# Fitting a minibinder to a cyanobacterial TY-Chap domain

This site posed a problem of mixed chemistry. Helices rich in alanine and larger nonpolar residues lay beside an aspartate and loops bearing tryptophan and several arginines. A binder had to cover oily surface without stranding charges away from water. The target was a TY-Chap central domain-containing protein from Cyanobacteriota, possibly just one domain of it.

Target sequence: MGPTDRLDAEVFATEAQQQCFAAIAAALMAAGRWPRRPAVRSPILTLNQDETTVAIEVQPYGSTESWVAVWSYLVTGCPLSADLLLFLLRENFNVRFGVFAIAGVGDVVFRARLLGSSCTVDKLLAVVNEVGAVTTQWDRVIAEHWGGERAAERMCYPDWVPVMAAPAPPWRQGG

Starting binder, 74 residues: SNEEEQIEMVEELLRLFEEIESKDEVDEELVKKFNEVLKEKAEKFPKVAPKVFLLVLMDPSSVVDYVERLRSKQ

Predicted complex (target, then binder):
């Protein structure tokens, strides 16, 4: 198995995903936004945006399409109170793109999505700018009112890891 | 030969990547040249060039192995 075959098998499920990821990486470089590799082999690139790190993740969508997630952490280790969760749900009504979400056991993230076939560099960078802006608008407020640490102060870009999938709700974990 | 042209592509992309990475700041002329070479090679090798680009980007230490595999086919 050659190096390119090993990279494909370890990182990409489909050729469409690989092509989308490569096109995004090349387009960011051409736009002067040199992406950084993640610490693990994954279909994720990172950019510094404002005071935070924004991740760009490419996932398969069937065999011929991809979807692109653009996301960032706001706070880590945040106690998850009803007041916080209601704030996040209500603010999700106000944001232009994306949603606030919970990752892991107490990480607040903001995440927007594009179809890979629709993902021009101009649209991608607009979404990167939006994710960065929402993150920097709310990260301190959330940390001050509900706790946790701002991700910008704790998670330097070299230590970033991919967002783990949210656990299934309790009523689906039975079996 | 086809293998020789692919070796030249791999070495050229790696050399440009390393030169870009050696700079303290992003050199826009080098990035432009890297992208022009990649575009040219993708026209000639549409399935291989994107994979070589990703190998250079994501696992540059494996590029030497790739070149040696190509040379062993000659």
């Amino acid at each position: 198995m050659g190096p390119t075959d090993r990279l494909d098998a370890e990182v990409f499920a489909t050729e469409a995903q690989q092509q989308c990821f490569a096109a995004i990486a090349a387009a960011l470089m051409a736009a002067g936004r040199w992406p950084r590799r993640p610490a693990v082999r994954s279909p994720i690139l990172t950019l510094n945006q404002d005071e935070t790190t924004v991740a760009i993740e490419v996932q398969p969508y069937g065999s011929t399409e991809s979807w692109v997630a653009v996301w960032s952490y706001l706070v880590t280790g945040c106690p998850l109170s009803a007041d916080l969760l209601l704030f996040l749900l209500r603010e999700n009504f106000n944001v232009r793109f994306g949603v606030f979400a919970i990752a892991g056991v107490g990480d607040v993230v903001f995440r927007a999505r594009l179809l890979g076939s629709s993902c021009t560099v101009d649209k991608l960078l607009a979404v990167v700018n939006e994710v960065g802006a929402v993150t920097t608008q709310w990260d301190r407020v959330i940390a001050e009112h509900w706790g946790g640490e701002r991700a910008a102060e704790r998670m330097c870009y070299p230590d970033w890891v991919p967002v783990m999938a949210a656990p299934a709700p309790p009523w689906r974990q039975g079996g | 030969s086809n293998e020789e042209e692919q070796i030249e592509m791999v070495e050229e992309l790696l050399r440009l990547f390393e030169e870009i990475e050696s700079k303290d700041e992003v050199d826009e002329e080098l990035v432009k040249k890297f992208n022009e070479v990649l575009k040219e090679k993708a026209e000639k090798f549409p399935k291989v060039a994107p994979k070589v680009f990703l190998l250079v980007l994501m696992d540059p230490s494996s590029v030497v192995d790739y070149v040696e595999r190509l040379r062993s086919k000659q």

All structures and binding outcomes here were computed rather than measured. Each design carried edits to the binder and was compared with the current lead, initially the starting sequence.

## Helix 3 and the target's nonpolar face

The first design was F53K+L55M. Binder F53 had rested on target A22, A25, A26 and M29, and L55 on target P3 and T4. Introducing the pair was predicted to lower binding sharply. No reliable pose emerged. Putting a lysine charge against nonpolar surface was the likelier cost, though the edits were not separated.

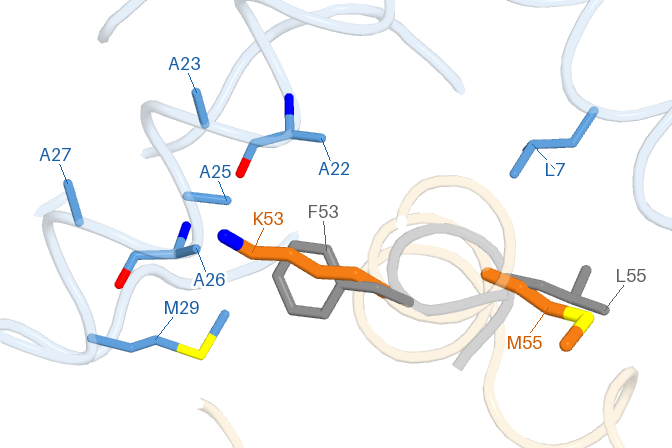
F53K+L55M overlaid on the lead's pose near target A22, A25, A26 and M29, with old side chains gray, new ones orange and target residues blue. These views use one predicted model apiece and draw its polar contacts as dashes; the discussion ignores those that don't recur across predictions.

In L57P+M58S, the outgoing leucine had touched target M29, and the methionine target L7, V11 and F21. This design fell far below the current lead in predicted binding and could not be placed with confidence. Proline probably disturbed helix 3, while serine offered little nonpolar surface.

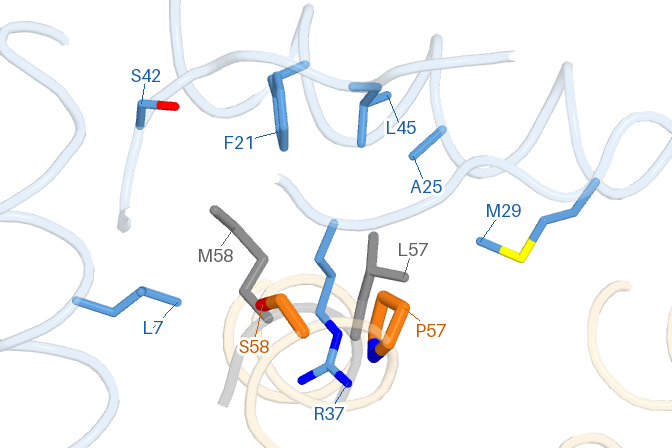
L57P+M58S overlaid on the lead's pose near target L7, F21 and M29.

V31S+M58F changed that methionine again, along with a helix 2 valine that had lain against target M29 and W34. The pair appeared neutral for predicted binding, and the lead stayed. S31 only grazed those two residues, and F58 found no consistent partner. The contacts did not explain why these losses were tolerated.

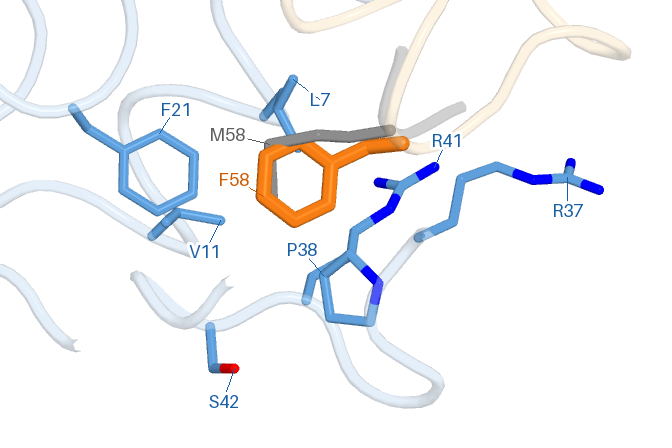
M58F near target L7, V11 and F21.

P50D+L57E replaced a proline without regular target contact and the leucine beside target M29. Binding was predicted to drop steeply, and the pose was uncertain. A glutamate at position 57 would probably have had to shed water to lie on nonpolar surface, though D50 may also have contributed.

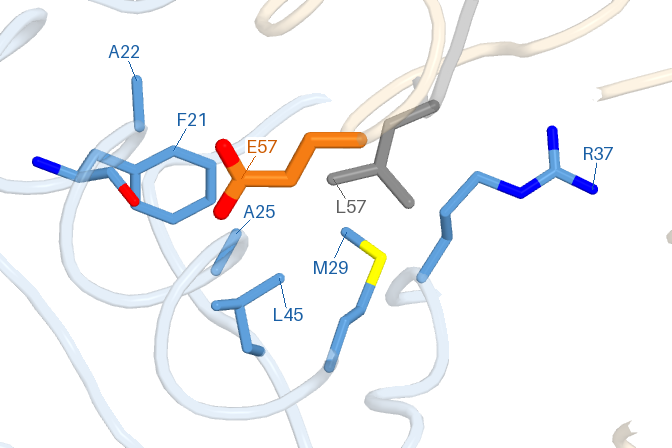
L57E overlaid on the lead's pose near target F21, A25 and M29.

## Helix 3 and the flanking helices

V31L+L54M altered the valine on target M29 and W34 and a leucine nestled among target F12, Q18, F21 and A22. The computed result underperformed the current lead, with no dependable pose. Both edits preserved nonpolar character, so shape may have mattered, perhaps the fit of branched leucine in its pocket.

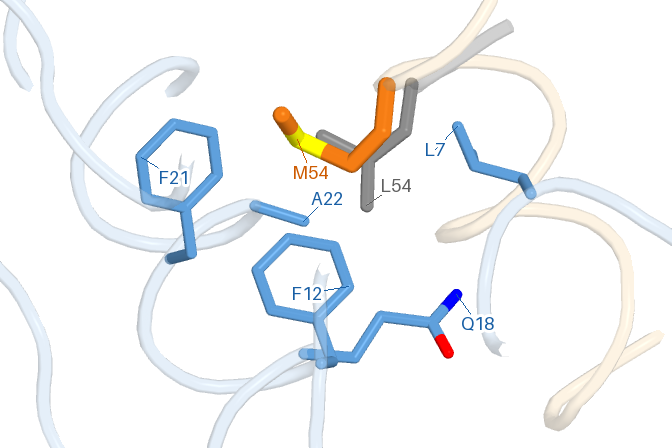
L54M near target F12, Q18, F21 and A22.

V31E+F53S made polar substitutions at two positions that had shared target M29. The pair appeared to compromise predicted binding, and the binder's placement was unresolved. Serine could hardly cover the alanine patch as phenylalanine had, and glutamate brought charge to an oily contact.

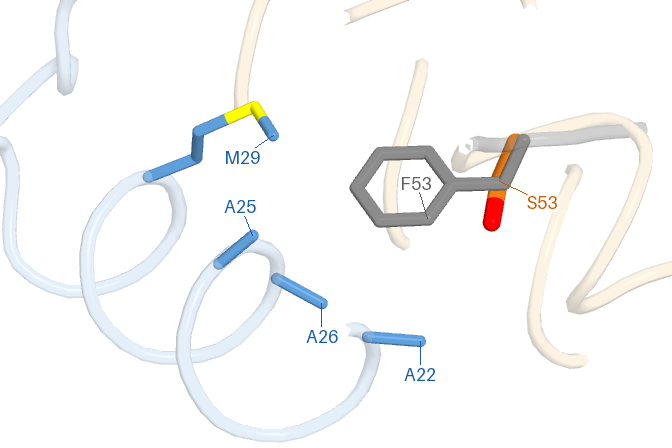
F53S overlaid on the lead's pose near target A22, A25, A26 and M29.

L54Q+D65E changed the leucine beside target F12 and F21 and an aspartate that had brushed target P3. Introducing them was expected to weaken binding. No trustworthy pose resulted. An amide between aromatic rings seemed a likelier liability than a longer acid at the rim.

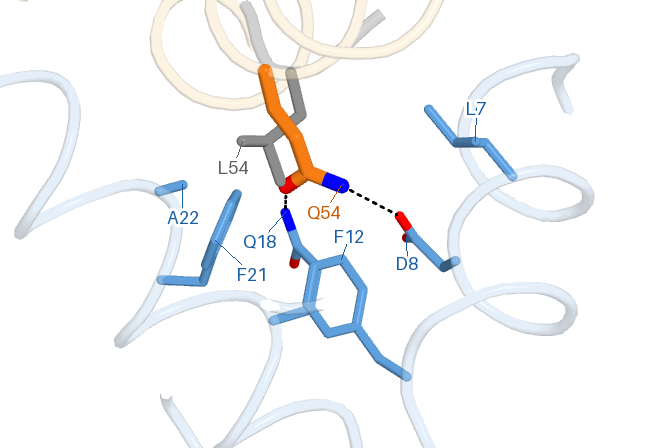
L54Q near target F12, Q18, F21 and A22.

V31I+Y66L enlarged the valine next to target W34 and replaced a helix 4 tyrosine that had covered target P3 and T4. The design trailed the current lead in predicted binding, without a settled pose. Aromatic rings stack well on proline, so losing one may have hurt, although a crowded I31 was also possible.

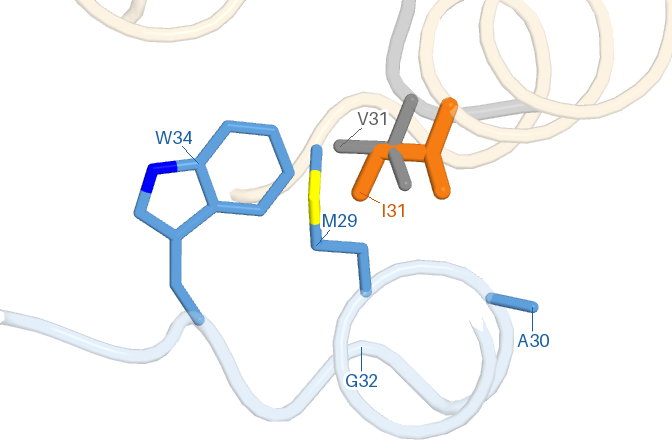
V31I near target M29, A30, G32 and W34.

## The binder's aromatic contacts

F53V+S62T exchanged the ring on the target's alanine patch and a serine that had skimmed target P3 and R41. The edits appeared to reduce modelled binding and left the pose in doubt. Valine, though nonpolar, was probably too short to span the patch, and it is less suited to a helix.

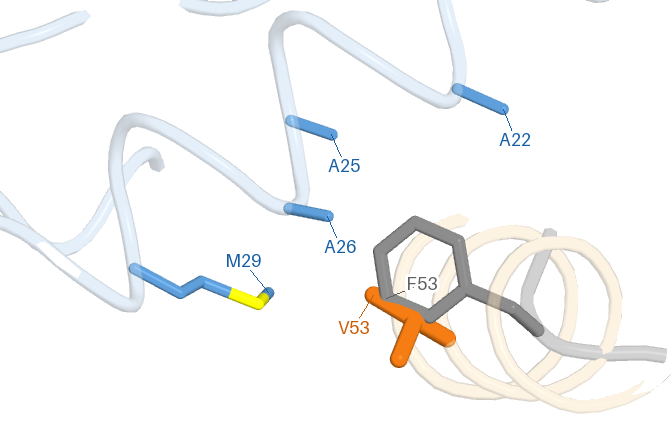
F53V near target A22, A25, A26 and M29.

I20M+F53Y changed the same ring and a helix 1 isoleucine that had leaned on target W34. Predicted binding fell heavily, and no convincing pose formed. The added hydroxyl may have lacked room or a partner. All four replacements of F53 had now accompanied losses, suggesting a need for a large, wholly nonpolar side chain, but each had come with a second edit.

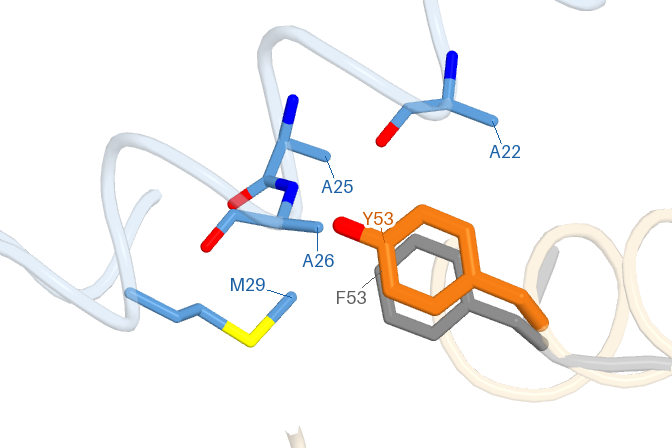
F53Y overlaid on the lead's pose near target A22, A25, A26 and M29.

Y66W+R69S replaced the tyrosine over target P3 and T4 and an arginine touching target G2. In predicted binding it roughly matched the current lead, which was retained. W66 kept both contacts, while S69 made no lasting one. Read alongside Y66L, this suggested that either ring could serve and that the arginine contact was dispensable here.

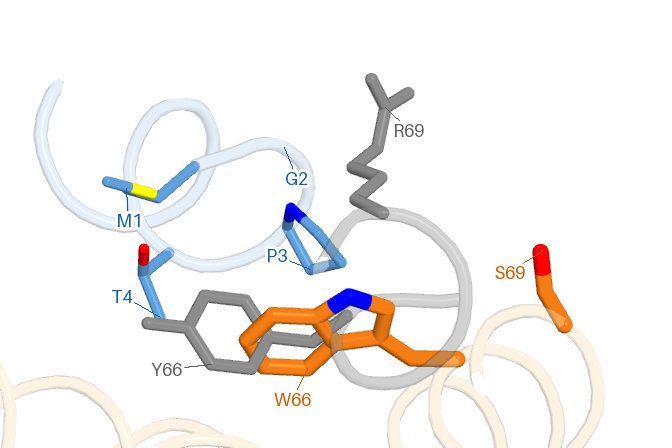
Y66W+R69S near target M1, G2, P3 and T4.

## Helices 2 and 3 and the adjoining loop

In L38E+K51Q, the leucine had hardly reached target A26, while the lysine had touched target T4 and formed a salt bridge with target D8. The pair appeared to impair predicted binding, and the pose was unreliable. Neutral glutamine could not preserve the charge pairing, a plausible cause, though E38 was not ruled out.

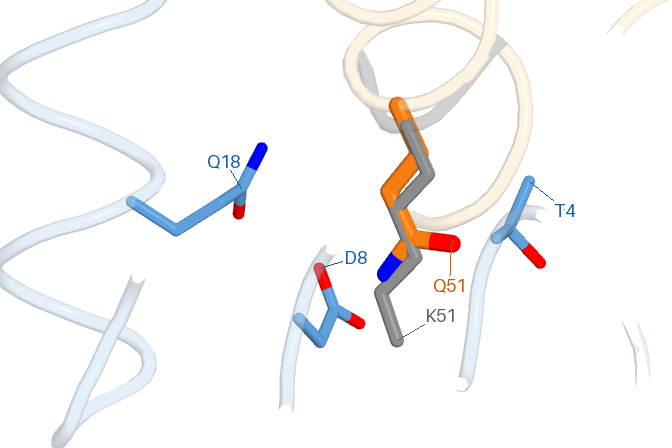
K51Q overlaid on the lead's pose near target T4, D8 and Q18.

L38Q+L57M changed the leucine at the edge of target A26 and the leucine on target M29. Introducing them was predicted to raise binding greatly, and this design became the current lead. Q38 made no stable target contact, but M57 reached target F21, A25, M29 and L45 and made a backbone hydrogen bond with target R37. Binder D65 gained packing on target P3 and a salt bridge with target R6, while binder V31 lost target M29. Unlike proline or glutamate, methionine offered a long, flexible, nonpolar chain that probably filled the space better, although its effect was not isolated.

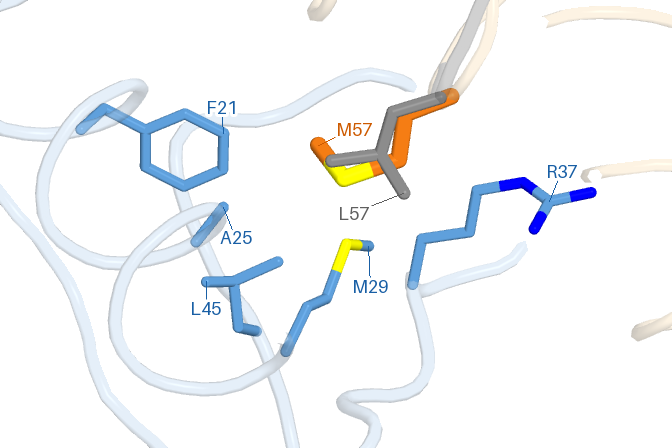
L57M near target F21, A25, M29, R37 and L45.

V31S+M58F was then applied to this lead, where V31 touched target W34, and M58 contacted target L7, V11 and F21 and made a backbone hydrogen bond with target R41. The design was computed to underperform the current lead by a wide margin. The pose shifted, with S31 on target A30 and F58 against target A25, P35, R36, R37 and L45. Despite new packing elsewhere, binder E21 lost its hydrogen bond to target W34 and its salt bridge with target R37. The same edits had been neutral earlier, so their cost seemed to depend on the surrounding sequence.

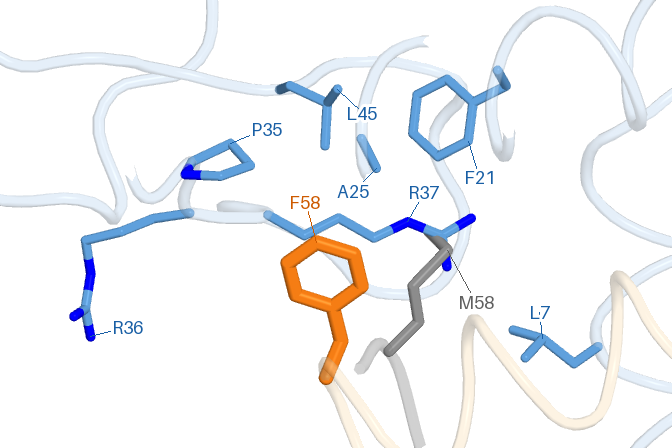
M58F near target A25, P35, R36, R37 and L45.

In N35A+D59E, the asparagine had touched target A30 and hydrogen-bonded to the backbone of target M29, and the aspartate had packed and formed a salt bridge with target R41. The pair appeared to boost predicted binding and was carried forward as the current lead. A35 sat on target M29 and A30, and E59 kept the salt bridge. Binder E28 and V31 gained target G32, and V31 regained target M29, while binder F17 lost target R37 and binder R69 lost a hydrogen bond to the backbone of target M1. Small, helix-favoring alanine may have let helix 2 settle closer, but the credit belonged to the pair.

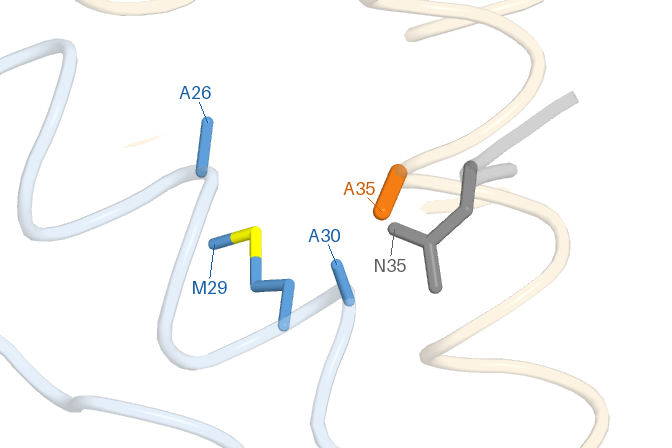
N35A near target A26, M29 and A30.

V31S+V52T replaced one valine now touching target M29, G32 and W34, and another only glancing target T4. Binding was predicted to decline markedly, with no credible pose, and the lead stood. Serine probably gave up packing that had become more useful since its first appearance, though T52 could also have unsettled helix 3.

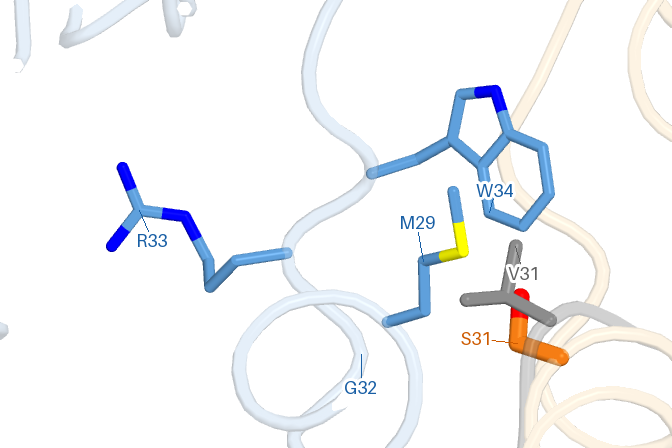
V31S near target M29, G32, R33 and W34.

## What the target wants from a binder

The best design overall carried N35A+L38Q+L57M+D59E. Its predicted binding was far better than the start's, and its interface was modelled with confidence.

Final sequence: SNEEEQIEMVEELLRLFEEIESKDEVDEELVKKFAEVQKEKAEKFPKVAPKVFLLVMMEPSSVVDYVERLRSKQ

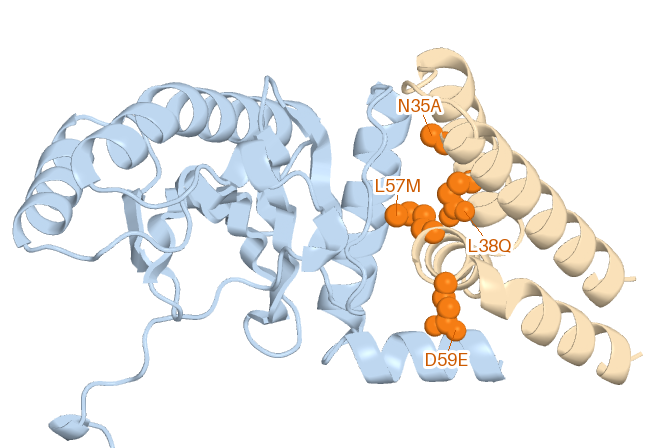
The final complex, with the target pale blue, the binder pale orange and side chains differing from the start as orange spheres.

The predictions favored a nonpolar core on binder helix 3: phenylalanine at 53 over the target's alanines, leucine at 54 beside target F12 and F21, methionine at 57 on target A25 and M29, and methionine at 58 on target L7, V11 and F21. Around it, they favored a small residue at binder position 35, valine at 31 joining binder F17, I20 and F34 around target W34, and an aromatic ring at 66 over target P3. Charges belonged beside opposite charges, pairing binder K51 with target D8, binder E59 with target R41 and binder E21 with target R37.

The predictions argued against polar or charged side chains in the core, proline at 57, shrinking F53 and neutralizing K51. Even conservative swaps often accompanied losses. Because every edit came in a pair, these preferences remained inferences about individual positions.